# Mutating a nanobody against sulfhydryl oxidase

The target is sulfhydryl oxidase: MYARANELYQQPIEVKVTTTTQGSSYDPDAFGPAFWFTFHNATTTYPNRPTIFVQDGMKKIIGNMPLLIPCLACKEHFFAFLKTVDLDQATSSRENLFKFFVDAHNYVNRRFMKPEMSLSDAKKMYGFDKPGVGSMVRITYS

The starting nanobody, numbered sequentially rather than by an antibody scheme: QVQLVESGGGLVQAGGSLRLSCAASGSTFSEMSMGWYRQAPGKQRELVAAITFLGKLRYADSVKGRFTLSRDNAKNTVYLQMNSLKPEDTAVYYCNVFYRRSYWGQGTQVTVSS

The predicted pose of the binder on its target:
Amino acid sequence: MYARANELYQQPIEVKVTTTTQGSSYDPDAFGPAFWFTFHNATTTYPNRPTIFVQDGMKKIIGNMPLLIPCLACKEHFFAFLKTVDLDQATSSRENLFKFFVDAHNYVNRRFMKPEMSLSDAKKMYGFDKPGVGSMVRITYS
Amino acid sequence: QVQLVESGGGLVQAGGSLRLSCAASGSTFSEMSMGWYRQAPGKQRELVAAITFLGKLRYADSVKGRFTLSRDNAKNTVYLQMNSLKPEDTAVYYCNVFYRRSYWGQGTQVTVSS
């Protein structure tokens, strides 16, 4: 249960699911919120000092993430973005991994002419500074 | 590398129209997301209109129904048709193109007098 003093930093993560028949599930506006929620939320549980085994596993996950994107042009753009990334640095710590996913999300938002989010605001949204607790989630169907 | 040439700004009476254009040079125009931002003195730069590399149009609420963005792939150019102009539309308008990174035009002044 969230305390009153924590309301500004403990707000639920919003996941909006589009249920209209006029939209495609392959539209980035449809799948994007769930896609990014999954990764931003997951990276808050990454070790501060990962073992080589964990780090190698995460590099393989990131390197192949575009295969999970149901938009061909989006896949190609994300693969191109990944060629510019130092994956050893990105996967070297929990903070670096979280920062990488914020940077990746902002790159994609720039491509779609959408607002970027600062690292600080993202950390507040996903509870980065409160490890092991998790965040409340609100799923909204529309 | 992408180079941008903006044109079409100027001074216009309220209720009038202007057409901004932004020509892009570079290799993959159809893979670019393109749009217009504006910045009035003392304010943050804001999105006015954009067309994504997937063809989706985005407009600021303040300009919907008055501004129309279009793209001519043969000329590597986007156009912003601005109708029913208001003094509140007065700003420097910047062309923005995104292809792996962001490219900005030099800005063109639009001034709408009462």

All structures and binding outcomes here are computed, and none has been measured.

## Round 1: K56Y

Lys56, in the binder's CDR2 loop, forms salt bridges with the target's Asp27 and Asp29. Should K56Y be adopted, the target is predicted to be held more weakly.

The mutant cannot be placed reliably on the target, so its contacts are unknown. The likely cost is the loss of a positive charge beside the aspartates. The starting design remains the parent, the best design so far.

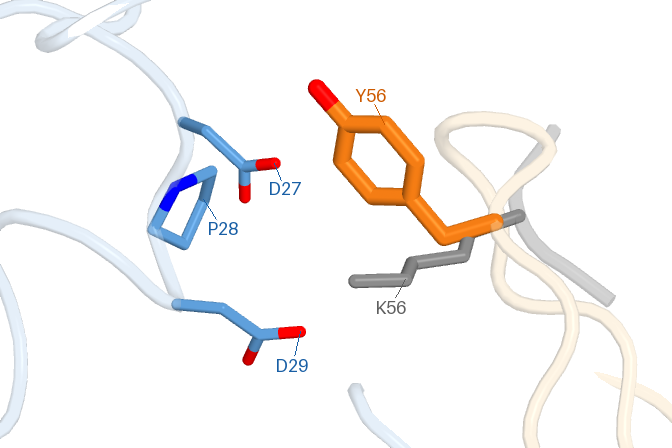
K56Y, with the old side chain in gray, the new one in orange, and target residues Asp27, Pro28 and Asp29 in blue. The close-ups each come from a single predicted structure, whose polar contacts are dashed; only those that persist from model to model count as bonds in the text.

## Round 2: A50P

Ala50 in CDR2 rests against the target's Met113. With A50P, the modelled binder appears to bind less tightly.

No dependable bound structure emerges. Proline restricts the backbone and lacks an amide hydrogen, so it may distort this stretch of the binder. The mutation is dropped.

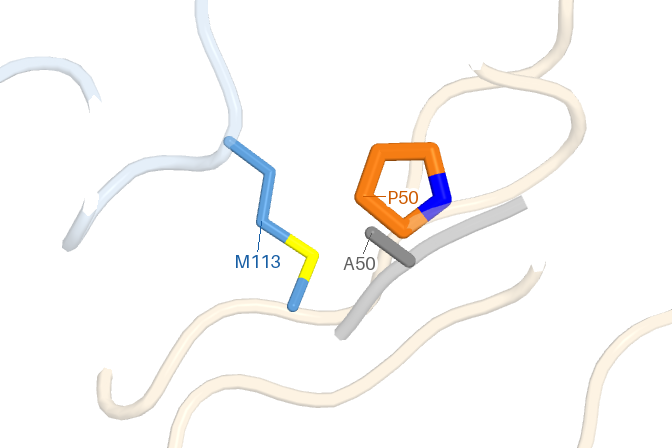
A50P beside target residue Met113.

## Round 3: N96Y

Asn96 in CDR3 also touches the target's Met113. Within this binder, N96Y leaves predicted affinity about the same.

Tyr96 keeps the Met113 contact. Elsewhere in the binder, Arg58 reaches Met113, while Lys56 loses its salt bridge to the target's Asp27. Gain and loss may cancel, and the parent stays.

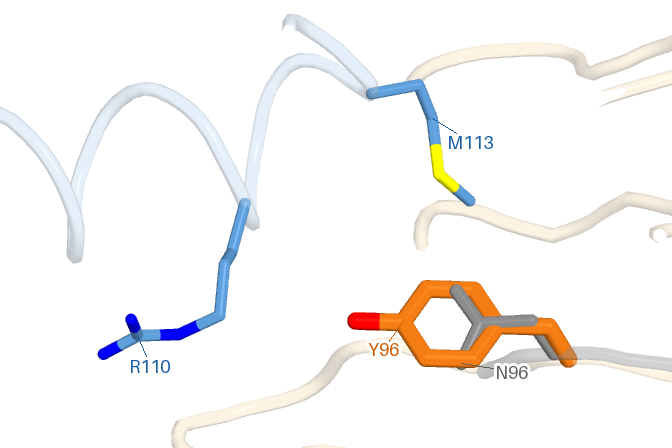
N96Y with target residues Arg110 and Met113.

## Round 4: E31T

Glu31 in CDR1 only grazes the target's His77. Under E31T, computed affinity holds roughly steady.

Thr31 brushes the target's His77 and Arg111. Neither side chain engages much, which suggests a peripheral position. The parent keeps Glu31.

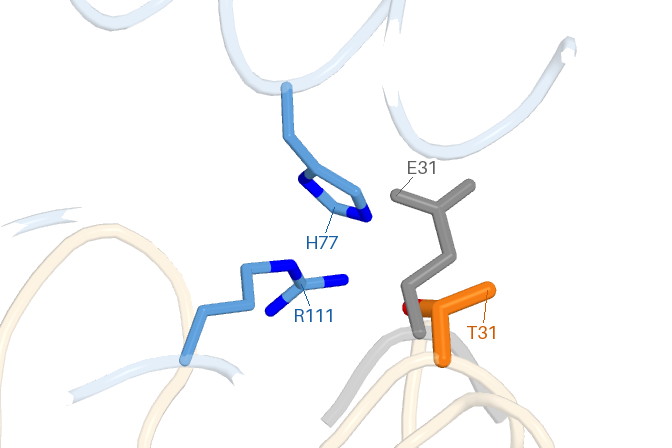
E31T with target residues His77 and Arg111.

## Round 5: S33V

Ser33 in CDR1 hydrogen-bonds to the backbone of the target's Arg111 and lies against Met113. If S33V is engineered in, the target is expected to find the binder a far looser partner.

The predicted complex is too uncertain to show contacts. Valine's side chain cannot form a hydrogen bond, and its branching may also crowd the target backbone. Ser33 stays.

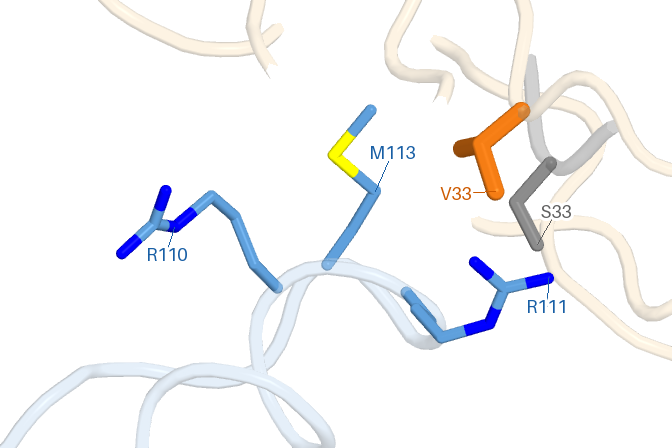
S33V near the target's Arg110, Arg111 and Met113.

## Round 6: F53W

Phe53 in CDR2 sits against the target's His77, Arg111 and Phe112. Should F53W be adopted, the target is predicted to be held about as tightly.

Trp53 still touches Arg111 and Phe112, but trades His77 for Ala73 and Cys74. The larger ring seems to shift the contact without improving it, and it is not carried forward.

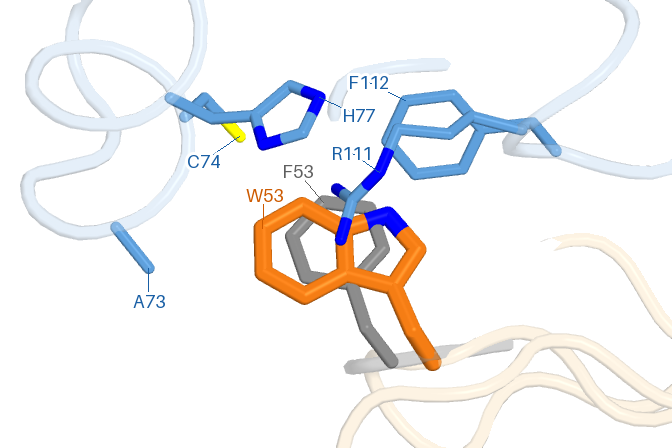
F53W among target residues Ala73, Cys74, His77, Arg111 and Phe112.

## Round 7: F53D

A small, negatively charged aspartate replaces the same Phe53 ring, which contacts the target's His77, Arg111 and Phe112. With F53D, the binder appears in the prediction to bind far more tightly.

Asp53 gives up the ring's packing and forms a salt bridge with Arg111. The binder's Arg100 also comes against the target's Ala80, while Ser33 loses touch with Met113. Pairing with the arginine's charge is probably worth more here than covering it with an aromatic ring. The F53D design becomes the parent.

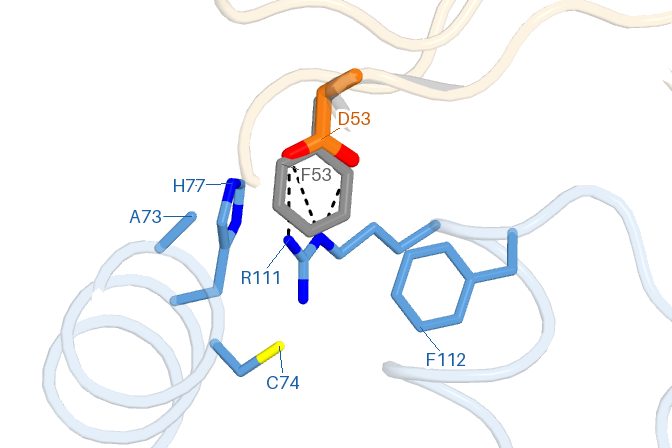
F53D among target residues Ala73, Cys74, His77, Arg111 and Phe112.

## Round 8: S33A

In the new parent, Ser33 still hydrogen-bonds to the backbone of the target's Arg111. The S33A change greatly decreases the binder's predicted affinity.

Ala33 touches the target's Met113 but makes no hydrogen bond. The binder's Asn96 leaves Met113, and its Ser102 gains a hydrogen bond to the target's Arg110. Alanine is smaller than serine, so crowding is an unlikely cause. The missing hydroxyl is the simplest explanation for both alanine and valine. The parent is unchanged.

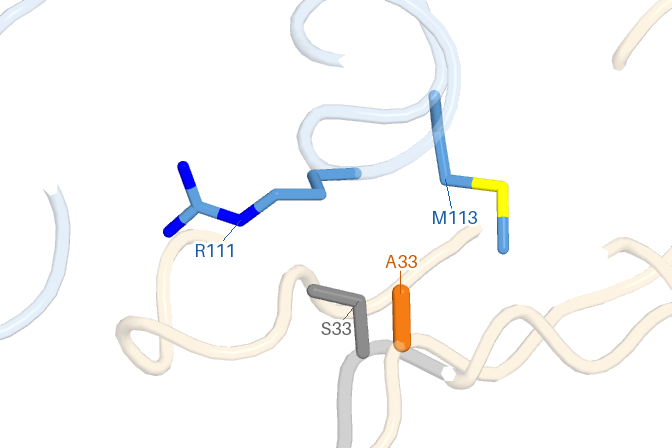
S33A with target residues Arg111 and Met113.

## Round 9: L54E

Leu54 in CDR2 nestles against the target's Pro28 and Phe112. Under L54E, modelled affinity goes down sharply.

Glu54 instead touches the target's Ala73 and forms a salt bridge with Arg111, and the binder's Arg100 loses its contact with Ala80. The new bridge probably cannot repay the lost hydrophobic packing, especially as Asp53 already pairs with Arg111 and neighboring acids may repel. Leu54 is retained.

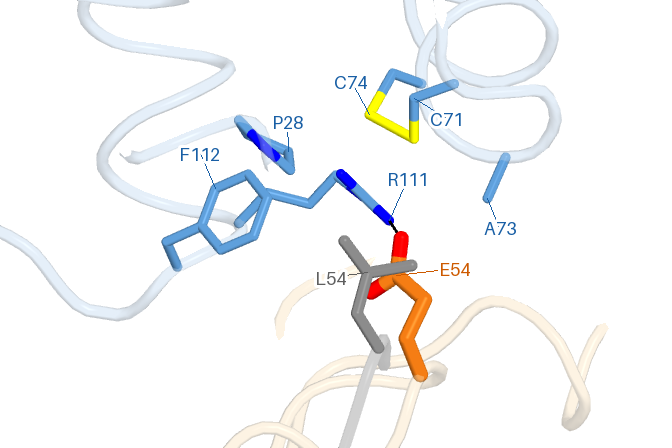
L54E with target residues including Pro28, Ala73, Arg111 and Phe112.

## Round 10: K56Y

K56Y is now made in the F53D parent, where Lys56 still bridges to the target's Asp27 and Asp29. If it is built into this binder, the target is predicted to find it a looser partner.

Tyr56 lies against Asp27 and hydrogen-bonds to it, but the salt bridges are gone. A neutral hydrogen bond seems a poor substitute for charge pairing at this acidic loop, consistent with round 1. Lys56 stays.

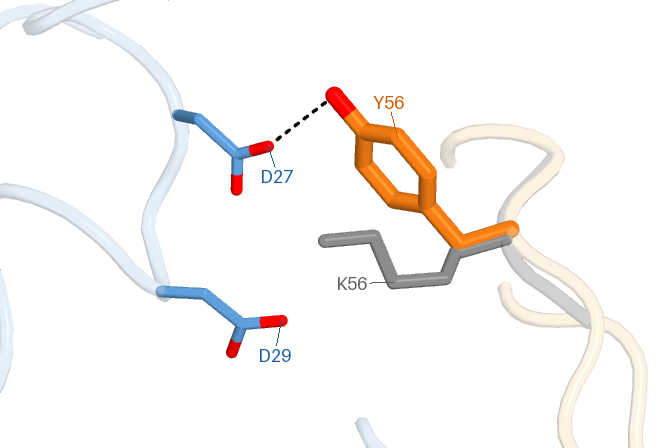
K56Y beside the target's Asp27 and Asp29.

## Round 11: N96Y

N96Y is likewise made in the F53D parent, where Asn96 touches the target's Met113. Within this binder, the change increases predicted affinity.

Tyr96 keeps Met113 and adds a hydrogen bond to the backbone of the target's Arg110. That bond is absent in round 3, and this time Lys56 gives up no salt bridge. Either difference may explain why the same mutation fares differently in another background. The parent now carries F53D and N96Y.

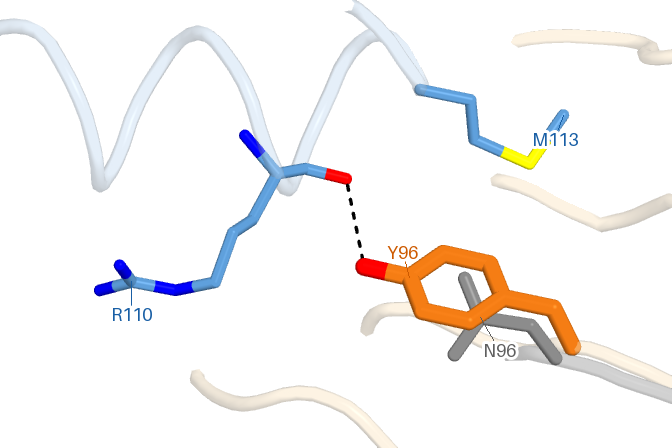
N96Y beside the target's Arg110 and Met113.

## Round 12: R100Y

Arg100 in CDR3 leans on the target's Ala80. Under R100Y, computed affinity goes up.

Tyr100 covers His77 as well as Ala80. A flat ring plausibly fits this helical surface of the target better than a flexible, charged chain. R100Y joins F53D and N96Y in the parent.

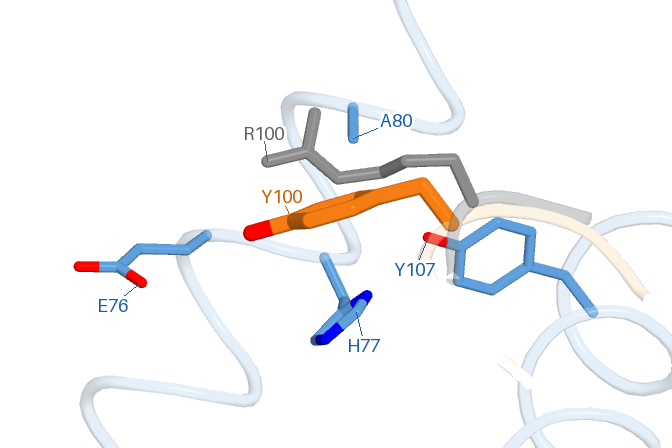
R100Y with target residues Glu76, His77, Ala80 and Tyr107.

## Round 13: S33H

The parent's Ser33 retains its hydrogen bond to the backbone of the target's Arg111. Should S33H be adopted, the target is expected to be held more weakly.

His33 preserves that bond and presses against Arg111 and Phe112, and the binder's Phe98 reaches the target's His77. However, Asp53 loses its salt bridge to Arg111, and Leu54 comes away from the target's Pro28 and Phe112. The ring's bulk appears to disturb CDR2. Keeping the hydrogen bond may explain why the penalty is milder than for valine or alanine, though the parents differ. Serine stays.

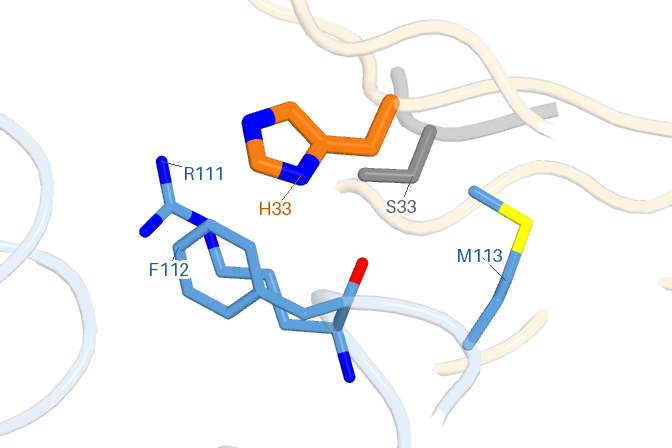
S33H with target residues Arg111, Phe112 and Met113.

## Round 14: D53W

Asp53 in CDR2 forms a salt bridge with the target's Arg111. With D53W, the modelled binder appears to bind far less tightly.

Trp53 spreads over the target's Cys71, Ala73, Cys74, Arg111 and Phe112, with no salt bridge. The binder's framework residues Tyr37 and Leu47 lose the target's Met113, which Ser33 and Arg58 now touch. Leu54 parts from Phe112, and Arg58 sits near the like-charged target residue Lys114. As rounds 6 and 7 suggest, broad aromatic contact here does not seem to replace the charge pair. The mutation is dropped.

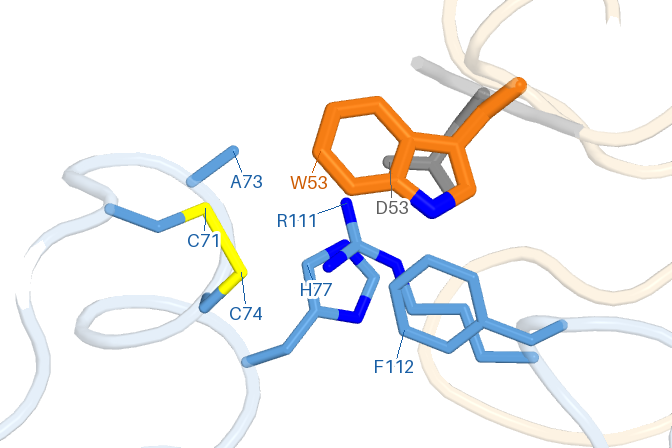
D53W among target residues Cys71, Ala73, Cys74, His77, Arg111 and Phe112.

## Round 15: D53G

Glycine takes the place of Asp53, the salt-bridge partner of the target's Arg111. Within the binder, D53G decreases predicted affinity.

Gly53 makes no consistent contact with the target. A decline without any added bulk supports the inference that the carboxylate itself contributes. Tryptophan's steeper decline may reflect the further disturbance of nearby contacts. The parent keeps Asp53.

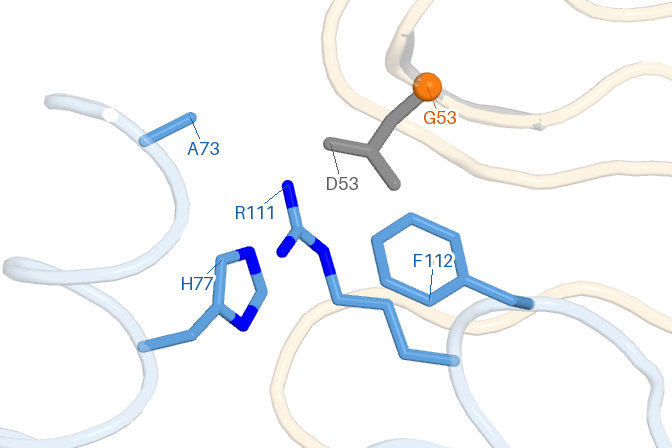
D53G with target residues Ala73, His77, Arg111 and Phe112.

## The design with F53D, N96Y and R100Y

The best design overall carries F53D, N96Y and R100Y. It is predicted to bind far more tightly than the starting nanobody, and its interface is modelled with confidence.

Its sequence: QVQLVESGGGLVQAGGSLRLSCAASGSTFSEMSMGWYRQAPGKQRELVAAITDLGKLRYADSVKGRFTLSRDNAKNTVYLQMNSLKPEDTAVYYCYVFYYRSYWGQGTQVTVSS

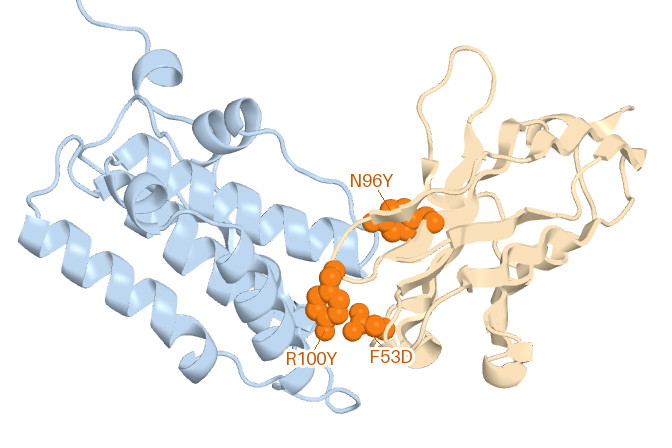
The whole final complex, with the target in pale blue, the binder in pale orange, and the side chains changed by F53D, N96Y and R100Y as orange spheres.

## What this target wants from a binder

The predictions favor a binder gathered around the target's stretch from Arg110 to Met113, with well-placed charges. Binder position 53 does best with an aspartate facing Arg111, and position 56 with a lysine facing Asp27 and Asp29. Hydrogen bonds to the target backbone come from the small, polar Ser33 to Arg111, from Tyr96 to Arg110, and from Arg58 to Phe112 and Met113.

Around these polar contacts, the predictions favor hydrophobic and aromatic packing. The binder's Leu54 lies on Pro28 and Phe112, and its Tyr100 on His77 and Ala80. Phe98 meets the target's Tyr107, Arg110 and Arg111, Thr52 meets Phe112, and Tyr37, Leu47 and Ala50 surround Met113. Binder positions 37, 47, 52, 58 and 98 are never mutated, so their roles rest on modelled contacts alone.

The predictions disfavor valine, alanine or histidine at binder position 33, proline at 50, an aromatic ring or glycine at 53, glutamate at 54, and tyrosine at 56. They suggest avoiding extra contact that comes at the price of an existing salt bridge, backbone hydrogen bond or well-seated hydrophobic side chain.